# Designing an antibody Fv against a ComEA family DNA-binding protein

The target is the ComEA family DNA-binding protein from Echinimonas agarilytica.

Target sequence: MSQPTIAAEPAPSETSVITNKVNINMANAEVIADLLYGIGLKKAEAIVNYRDAHGDFTSIDQLTEVKGVGSALVERNRNFIEI

Starting Fv, numbered sequentially along each chain: VH: QVQLQESGPGLVKPSETLSLTCTVSGGSISSSNYAWGWIRQPPGKGLEWIGSILYSGSTDYNPSLKSRVTISVDTSKNQFSLKMNSMTAADTAVYYCAREFVQIDYDGLPLRRGFFDYWGQGTLVTVSS VL: QSALTQPPSVSGAPGQRVAISCTGSSAYSYLGAMLHWYQQLPRTAPKLLIYGNNQRPSGVPDRFSGSQSGTSASLVITGLQPEDEADYFCQSFSNNKKIGVFGTGTKVTVL

A model of the two together, with the target as the first chain:
């Protein structure tokens, strides 16, 4: 048997990544700020305020309509955002 | 296999400084996807994160302990260390070192902090007059 | 700062299902909060059991799983066995505040 114990197993860090995504329509500002790169609490609050005023985002690219959220920031986070 | 081993005194007098070292074997302390952490557990109690030193050399500390904690690394010995000043009886605990996985972006900045996948066996530190 | 709250204890007979909740501020209980789980057998160091809410390291039996339901996260043990009697901790790290947080811990007793 090649892997009999957890203590003997390689850490998942070399072959695994944390892949969980943020649901941008359901997460609150604190979760958004905590889990997305380059989005602090102020920008996260702006995202929540935008969806409260305009309804749920229908695409990830629609995030660029939020003040302070540019296309470069959206692209950097795209793999961690879901609708 | 990566292994971590704590070393240092088991008894510390009140007001003195705790100094512990963690020796890493079977892997490099310098890898960019890891931070190196200290966690403690008072007897019969829960786990408390003390702090971590990232691959970049930057440190993050538990705010409740920050004023008296220093974590450092010695890459030539593949070791990292904890110093904690002004010890009191409330600091009596088992002290663990652990490796933390850190998900980083292309620029090497921490994107998501992770989990502690390898732990030392722990060392009991008693603070007693 | 937000604590991660767990029930102090849960119990079950061999073969049964138990669940251990982990609840904090809304950031840690749903919608992308990342929780990791540790098993601590008596007088031993904690051992990583679940990472990223529901991913199992190699060697962890598939009767251990993570789940989320509404506003809470849980570690689930099915087919409870005597060797599962241990303490269990959830854990997260707040990237915004740069703070690691462990849950209050849950003792699992096998009846």
């Amino acid at each position: 048997m090649s892997q009999p114990t957890i203590a003997a197993e390689p850490a998942p860090s070399e072959t695994s990544v944390i892949t969980n995504k943020v649901n941008i329509n359901m997460a609150n500002a604190e979760v958004i700020a905590d889990l997305l790169y380059g989005i602090g609490l102020k920008k996260a609050e702006a995202i929540v305020n935008y969806r409260d005023a305009h309804g749920d985002f229908t695409s990830i690219d629609q995030l660029t309509e939020v003040k302070g959220v540019g296309s470069a920031l959206v692209e950097r986070n795209r793999n961690f955002i879901e609708i | 296999q990566v292994q971590l081993q704590e070393s240092g005194p088991g008894l510390v007098k009140p007001s003195e400084t705790l100094s512990l070292t963690c020796t890493v074997s079977g892997g490099s302390i310098s890898s960019s996807n890891y931070a190196w952490g200290w966690i403690r557990q008072p007897p019969g109690k829960g786990l408390e994160w003390i702090g971590s030193i990232l691959y970049s050399g930057s440190t993050d500390y538990n705010p409740s302990l920050k004023s008296r904690v220093t974590i450092s690394v010695d890459t030539s010995k593949n070791q990292f260390s904890l110093k904690m000043n002004s010890m009191t009886a409330a600091d009596t605990a088992v002290y663990y070192c652990a490796r933390e996985f850190v998900q980083i972006d292309y620029d090497g900045l921490p994107l998501r902090r992770g989990f502690f996948d390898y732990w030392g066996q722990g060392t009991l530190v008693t603070v007693s007059s | 700062q937000s604590a991660l709250t767990q029930p102090p204890s849960v119990s079950g007979a061999p073969g049964q299902r138990v669940a251990i909740s982990c609840t904090g501020s809304s950031a840690y209980s749903y919608l992308g909060a990342m929780l990791h789980w540790y098993q601590q057998l008596p007088r031993t160091a904690p051992k990583l059991l679940i990472y990223g809410n529901n991913q199992r390291p190699s060697g962890v039996p598939d009767r251990f799983s993570g789940s989320q339901s509404g506003t809470s996260a849980s570690l689930v043990i099915t087919g409870l066995q005597p060797e599962d009697e241990a303490d269990y901790f959830c854990q997260s790290f707040s990237n915004n505040k740069k703070i690691g947080v462990f849950g209050t811990g849950t003792k699992v007793t096998v009846l």

All structures and binding effects here are computed predictions, so experiments might show something different.

## Variant 1

What happens with tyrosine in place of heavy-chain Arg112 and alanine in place of heavy-chain Tyr118?

The starting design has no reliable placement on the target, so neither original residue has assignable contacts. The variant ranks worse and is dropped. Its own placement is also uncertain, leaving the result unexplained.

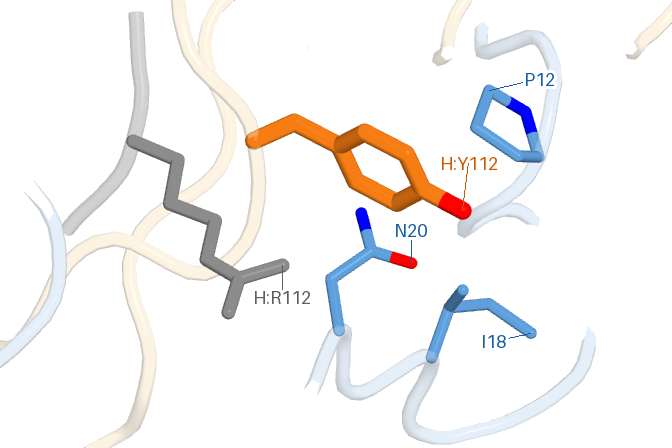
Tyrosine (orange) in place of heavy-chain Arg112 (gray), with target Pro12, Ile18 and Asn20 (blue). Here and below, any dashes link polar atoms that lie close in one sampled model; the description keeps to bonds found in a majority of the models.

## Variant 2

How does the design fare with glutamate in place of heavy-chain Asp105, tryptophan in place of heavy-chain Tyr118 and arginine in place of light-chain Gly52?

The original contacts are again unknown. Predicted affinity falls, and the starting design stays. Each side chain grows, but without a dependable complex the loss cannot be traced to crowding.

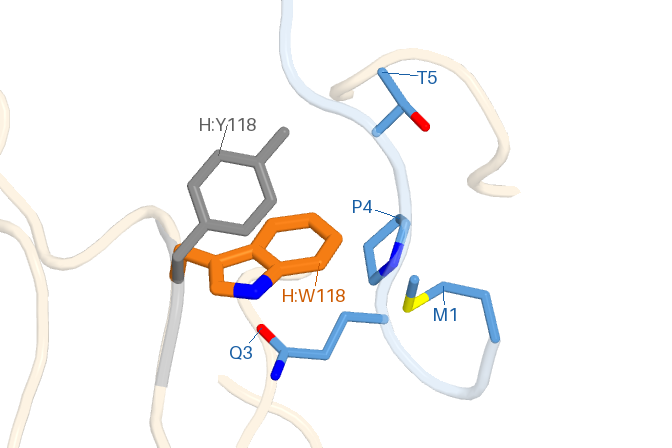
Tryptophan in place of heavy-chain Tyr118, with target Met1, Gln3, Pro4 and Thr5.

## Variant 3

What about glutamate in place of heavy-chain Arg113 and arginine in place of light-chain Asn53?

Neither old residue has a known partner on the target. The pair is predicted to diminish binding and is set aside. One replacement reverses a charge and the other adds one, but the modelled complex is too uncertain to show whether that matters.

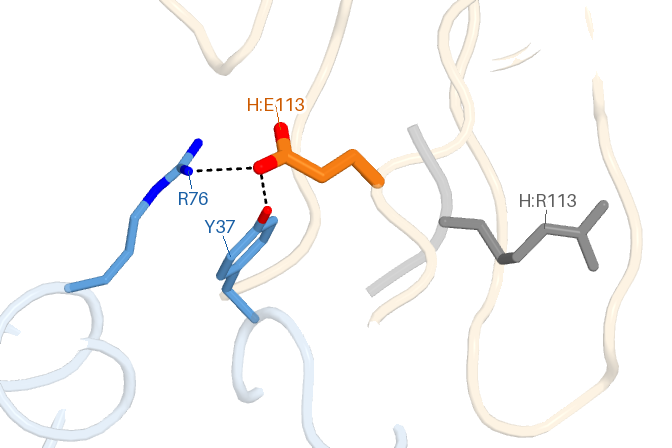
Glutamate in place of heavy-chain Arg113, with target Tyr37 and Arg76.

## Variant 4

What comes of leucine in place of light-chain Met34 and histidine in place of light-chain Asn95?

These positions, in CDR-L1 and CDR-L3, have no established contacts. Predicted affinity is essentially unchanged, so the starting design remains the best design so far. With the binder's placement still unresolved, this says little about what either position tolerates.

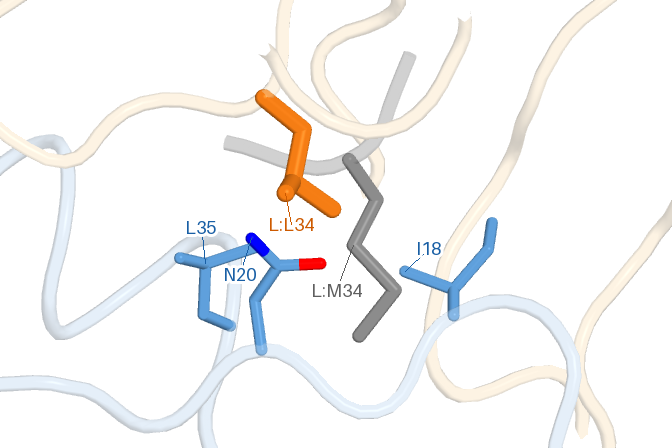
Leucine in place of light-chain Met34, with target Ile18, Asn20 and Leu35.

## Variant 5

What is the effect of isoleucine in place of heavy-chain Leu109, threonine in place of heavy-chain Phe115 and asparagine in place of light-chain Tyr30?

The first two sit in CDR-H3 and the third in CDR-L1, all without known partners. Predicted affinity rises, and all three replacements are carried forward.

The binder now takes a defined position. Heavy-chain Ile109 grazes target Tyr37, heavy-chain Thr115 brushes target Ile18, and light-chain Asn30 just reaches target Glu30 and Val31. Such faint contacts explain little. The beta-branched isoleucine and threonine may favor a CDR-H3 shape that fits, though no single replacement can be credited.

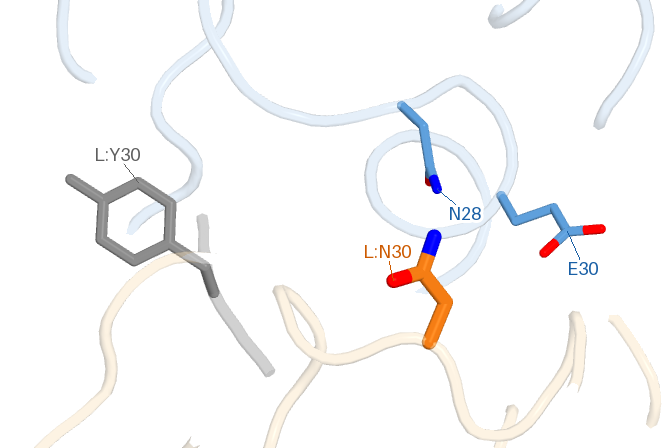
Asparagine in place of light-chain Tyr30, with target Asn28 and Glu30.

## Variant 6

What follows from glutamate in place of both heavy-chain Tyr106 and Tyr118, with tyrosine in place of light-chain Pro57?

In the best design so far, Tyr106 has no consistent partner, Tyr118 rests on target Ala11, and Pro57 lies against target Pro12. The variant ranks far worse and is discarded. It has no clear placement, perhaps because added charge and bulk disturb small nonpolar contacts along this target loop.

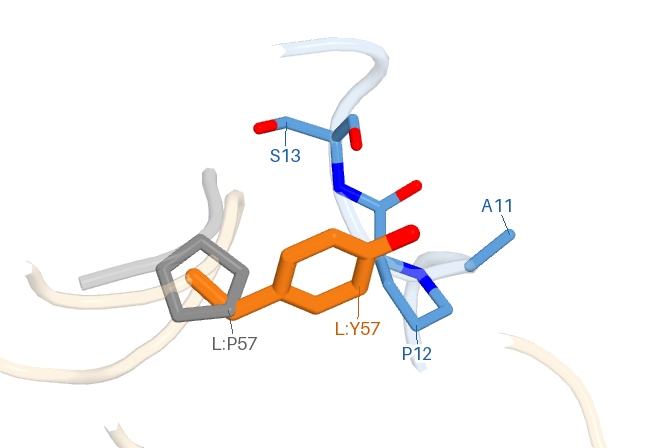
Tyrosine in place of light-chain Pro57, with target Ala11, Pro12 and Ser13.

## Variant 7

How do methionine in place of heavy-chain Arg112 and arginine in place of heavy-chain Tyr118 affect the prediction?

Arg112, in CDR-H3, hydrogen-bonds to the target backbone at Ile18, Asn20 and Leu35 and presses against target Ile18 and Phe80. Tyr118 meets target Ala11. Predicted affinity decreases sharply, and neither replacement is kept.

The binder loses its defined position. Methionine can mimic arginine's nonpolar stem but cannot donate hydrogen bonds to backbone carbonyls, a plausible cause alongside the lost tyrosine ring.

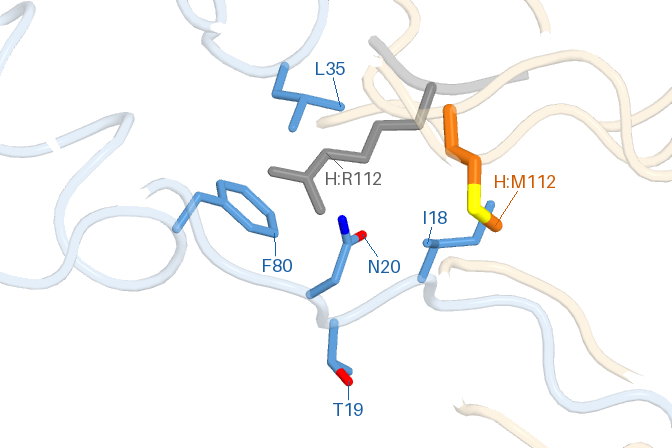
Methionine in place of heavy-chain Arg112, with target Ile18, Asn20, Leu35 and Phe80.

## Variant 8

What happens with tyrosine in place of heavy-chain Ile109 and serine in place of light-chain Gly52?

Ile109 lightly touches target Tyr37, while Gly52, in CDR-L2, skims target Ile18 and Asn20. The result is a large predicted loss, and the pair is dropped. No new contacts can be trusted, and the faint old ones do not explain the loss. Either replacement might alter its loop's shape.

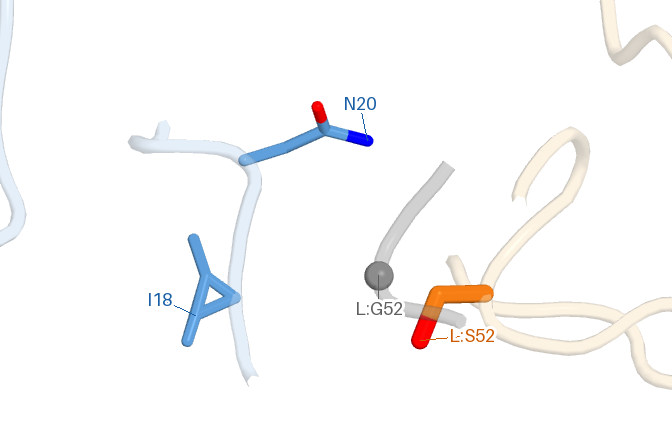
Serine in place of light-chain Gly52, with target Ile18 and Asn20.

## Variant 9

What about asparagine in place of heavy-chain Arg112, isoleucine in place of light-chain Pro57 and histidine in place of light-chain Ser94?

Arg112 bonds to the target backbone, Pro57 leans on target Pro12, and Ser94 hydrogen-bonds to target Asp34. Predicted affinity falls steeply, so the best design so far stands.

The variant has no dependable placement. Asparagine is probably too short to span arginine's partners, and histidine may not fit where serine's small hydroxyl meets the aspartate.

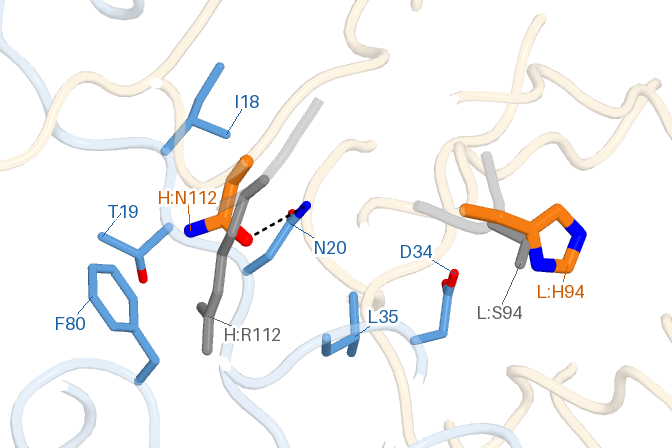
Asparagine in place of heavy-chain Arg112 and histidine in place of light-chain Ser94, with target Ile18, Asn20, Asp34, Leu35 and Phe80.

## Variant 10

How does the design respond to serine in place of light-chain Tyr51 and threonine in place of light-chain Asn53?

Tyr51, a framework residue, lies against target Thr15 and Ile18, and Asn53 brushes target Asn20. These replacements are predicted to diminish binding greatly and are left behind. The complex becomes uncertain. Serine keeps a hydroxyl but lacks the ring's broad surface, which may matter more than the change at position 53.

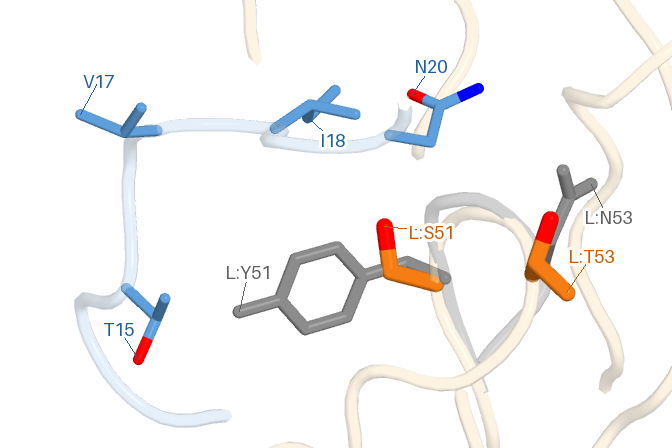
Serine in place of light-chain Tyr51 and threonine in place of light-chain Asn53, with target Thr15, Val17, Ile18 and Asn20.

## Variant 11

What results from tyrosine in place of heavy-chain Asp105 and leucine in place of light-chain Gly52?

Asp105 forms a salt bridge with target Arg76 and sits against target Tyr37. Gly52 just reaches target Ile18 and Asn20. The variant ranks worse and is not kept.

Its contacts are unclear, but tyrosine cannot preserve the charge pair, a likely cost. The loss is milder than in variant 8, which has the smaller serine at position 52, so bulk there is unlikely to explain both results alone.

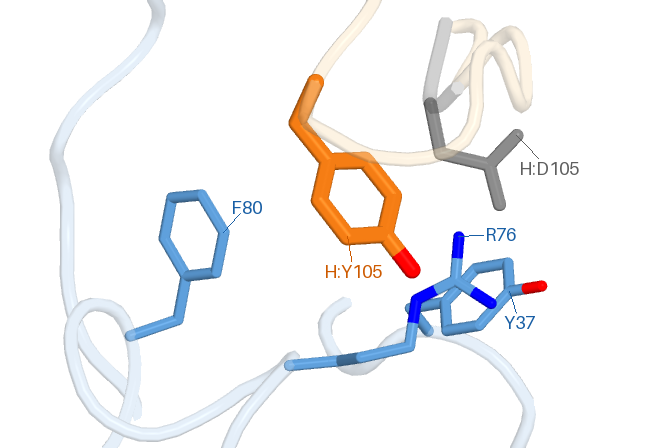
Tyrosine in place of heavy-chain Asp105, with target Tyr37, Arg76 and Phe80.

## Variant 12

What do glutamate in place of heavy-chain Tyr106 and aspartate in place of light-chain Ser94 do?

Tyr106 makes no lasting target contact, whereas Ser94 hydrogen-bonds to target Asp34. Predicted affinity decreases greatly, and both are discarded. No reliable complex emerges. Aspartate would swap a hydrogen-bond donor for a negative charge facing target Asp34, so repulsion is plausible, although Glu106 also appears in variant 6 and may contribute.

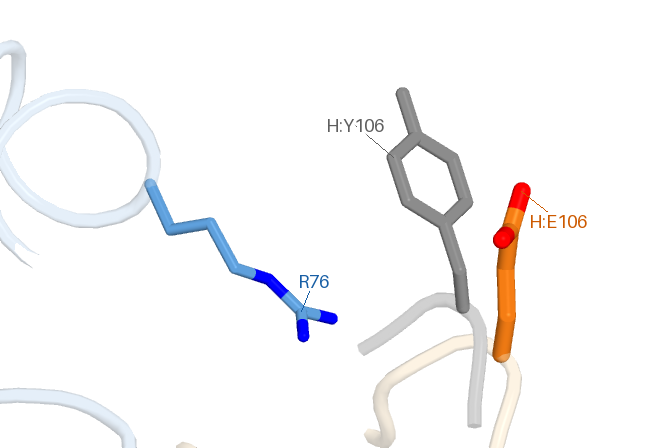
Glutamate in place of heavy-chain Tyr106, with target Arg76.

## Variant 13

What is the effect of lysine in place of heavy-chain Arg99, lysine in place of light-chain Asn96 and phenylalanine in place of light-chain Lys97?

Arg99 grazes target Glu14. Asn96 rests on target Ala33 and hydrogen-bonds through its backbone to target Asp34, while Lys97 forms a salt bridge with target Glu30. A large predicted loss follows, and nothing is carried forward.

The binder's position becomes uncertain. Phenylalanine cannot pair with the glutamate on this acidic helix, and a lysine one position earlier apparently does not compensate.

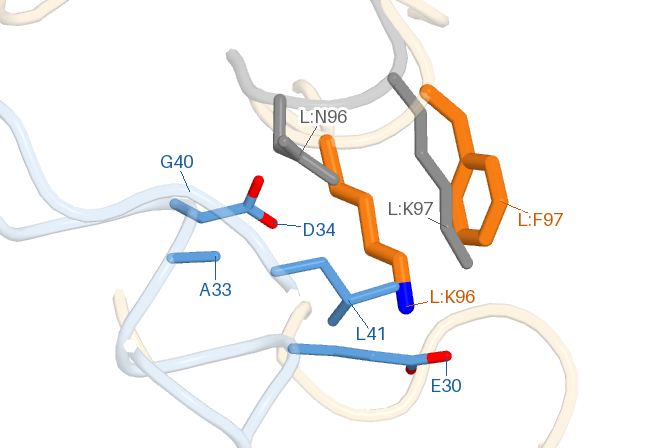
Lysine in place of light-chain Asn96 and phenylalanine in place of light-chain Lys97, with target Glu30, Ala33 and Asp34.

## Variant 14

What comes of threonine in place of heavy-chain Arg112 and proline in place of heavy-chain Tyr118?

Arg112 reaches the backbone of target Ile18, Asn20 and Leu35, and Tyr118 contacts target Ala11. This variant ranks far worse and is dropped. It cannot be placed reliably. Threonine probably lacks the necessary reach, and proline may also distort the base of CDR-H3.

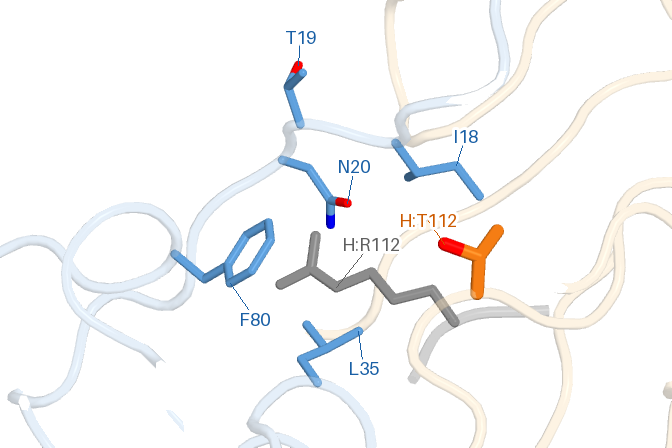
Threonine in place of heavy-chain Arg112, with target Ile18, Asn20, Leu35 and Phe80.

## Variant 15

What happens with leucine in place of heavy-chain Phe101, tyrosine in place of heavy-chain Arg112 and tryptophan in place of heavy-chain Asp117?

Phe101 lies against target Ser16, Arg112 bonds to the target backbone, and Asp117 skims target Pro12. Predicted affinity falls a long way, leaving the best design so far unchanged. The new contacts are unresolved. Tyrosine's hydroxyl probably cannot reproduce arginine's hydrogen bonding, though the other replacements may share the cost.

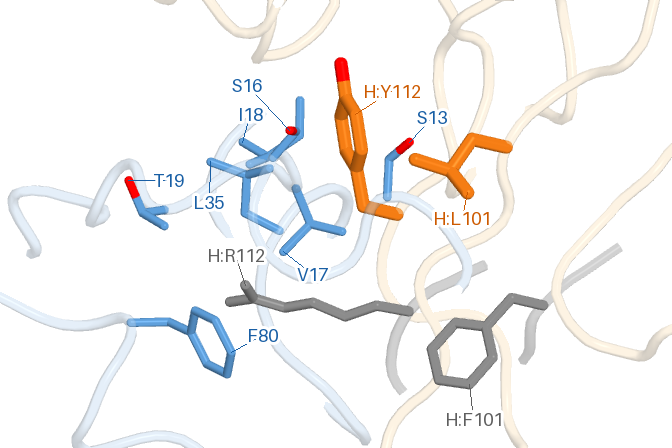
Tyrosine in place of heavy-chain Arg112 and leucine in place of heavy-chain Phe101, with target Ser16, Val17, Ile18, Leu35 and Phe80.

## Variant 16

How does the design fare with tyrosine in place of light-chain Asn30 and asparagine in place of light-chain Gln55?

Asn30 brushes target Glu30 and Val31. Gln55, in CDR-L2, hydrogen-bonds to the backbone of target Val17 and Thr19 and to that threonine's side chain. The pair is predicted to boost binding greatly, and both replacements are kept.

The restored Tyr30 lies against target Glu30, Val31 and Asp34, while Asn55 only grazes target Asn20. The binder also shifts: heavy-chain Phe101 gains contact with target Pro12 and Val17, and heavy-chain Leu111 with target Arg76. Heavy-chain Asp105 leaves target Tyr37, and heavy-chain Arg112 loses its bond to the backbone of target Ile18. Broader packing may outweigh the lost hydrogen bonds, but the two replacements cannot be judged separately.

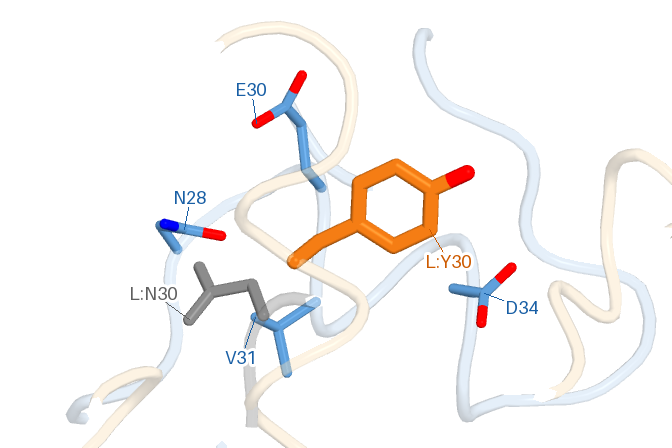
Tyrosine in place of light-chain Asn30, with target Asn28, Glu30, Val31 and Asp34.

## Which design ranks best overall?

Variant 16 does, ranking far better than the start, with moderate confidence in its predicted interface. Its net changes are isoleucine in place of heavy-chain Leu109, threonine in place of heavy-chain Phe115 and asparagine in place of light-chain Gln55.

Final design: VH: QVQLQESGPGLVKPSETLSLTCTVSGGSISSSNYAWGWIRQPPGKGLEWIGSILYSGSTDYNPSLKSRVTISVDTSKNQFSLKMNSMTAADTAVYYCAREFVQIDYDGIPLRRGTFDYWGQGTLVTVSS VL: QSALTQPPSVSGAPGQRVAISCTGSSAYSYLGAMLHWYQQLPRTAPKLLIYGNNNRPSGVPDRFSGSQSGTSASLVITGLQPEDEADYFCQSFSNNKKIGVFGTGTKVTVL

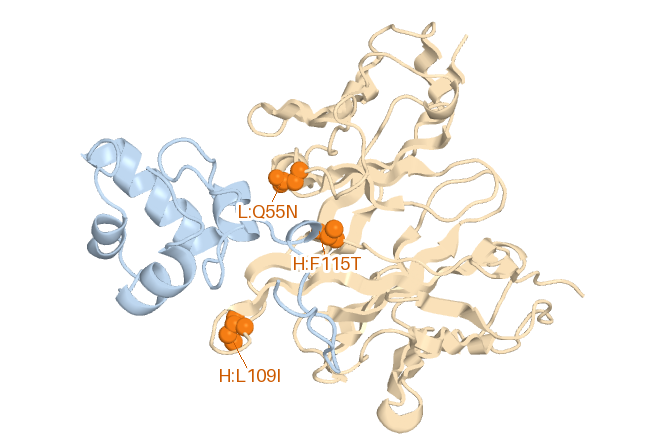
The final complex, with the target pale blue, the binder pale orange and side chains that differ from the start as orange spheres.

## What does this target want from a binder?

In heavy-chain CDR-H3, the predictions favor a long hydrogen-bond donor, Arg112, reaching the backbone of target Leu35 beside Phe80. Acidic heavy-chain Asp105 and Asp107 pair with target Arg76, and aliphatic heavy-chain Ile109 and Leu111 cover target Tyr37 and Arg76. Target residues from Pro12 to Ile18 suit the rings of heavy-chain Phe101 and light-chain Tyr51, along with the amide of heavy-chain Gln103.

At the target's acidic helix, the favored design lays light-chain Tyr30 across the surface and offers target Asp34 hydrogen bonds from small, neutral light-chain Ser94, Asn95 and Asn96.

The predictions disfavor replacing heavy-chain Arg112 or Tyr118, shrinking light-chain Tyr51, removing the charge of heavy-chain Asp105 or light-chain Lys97, and putting bulk or negative charge at light-chain position 94. Because every variant combines replacements, each of these preferences is an inference.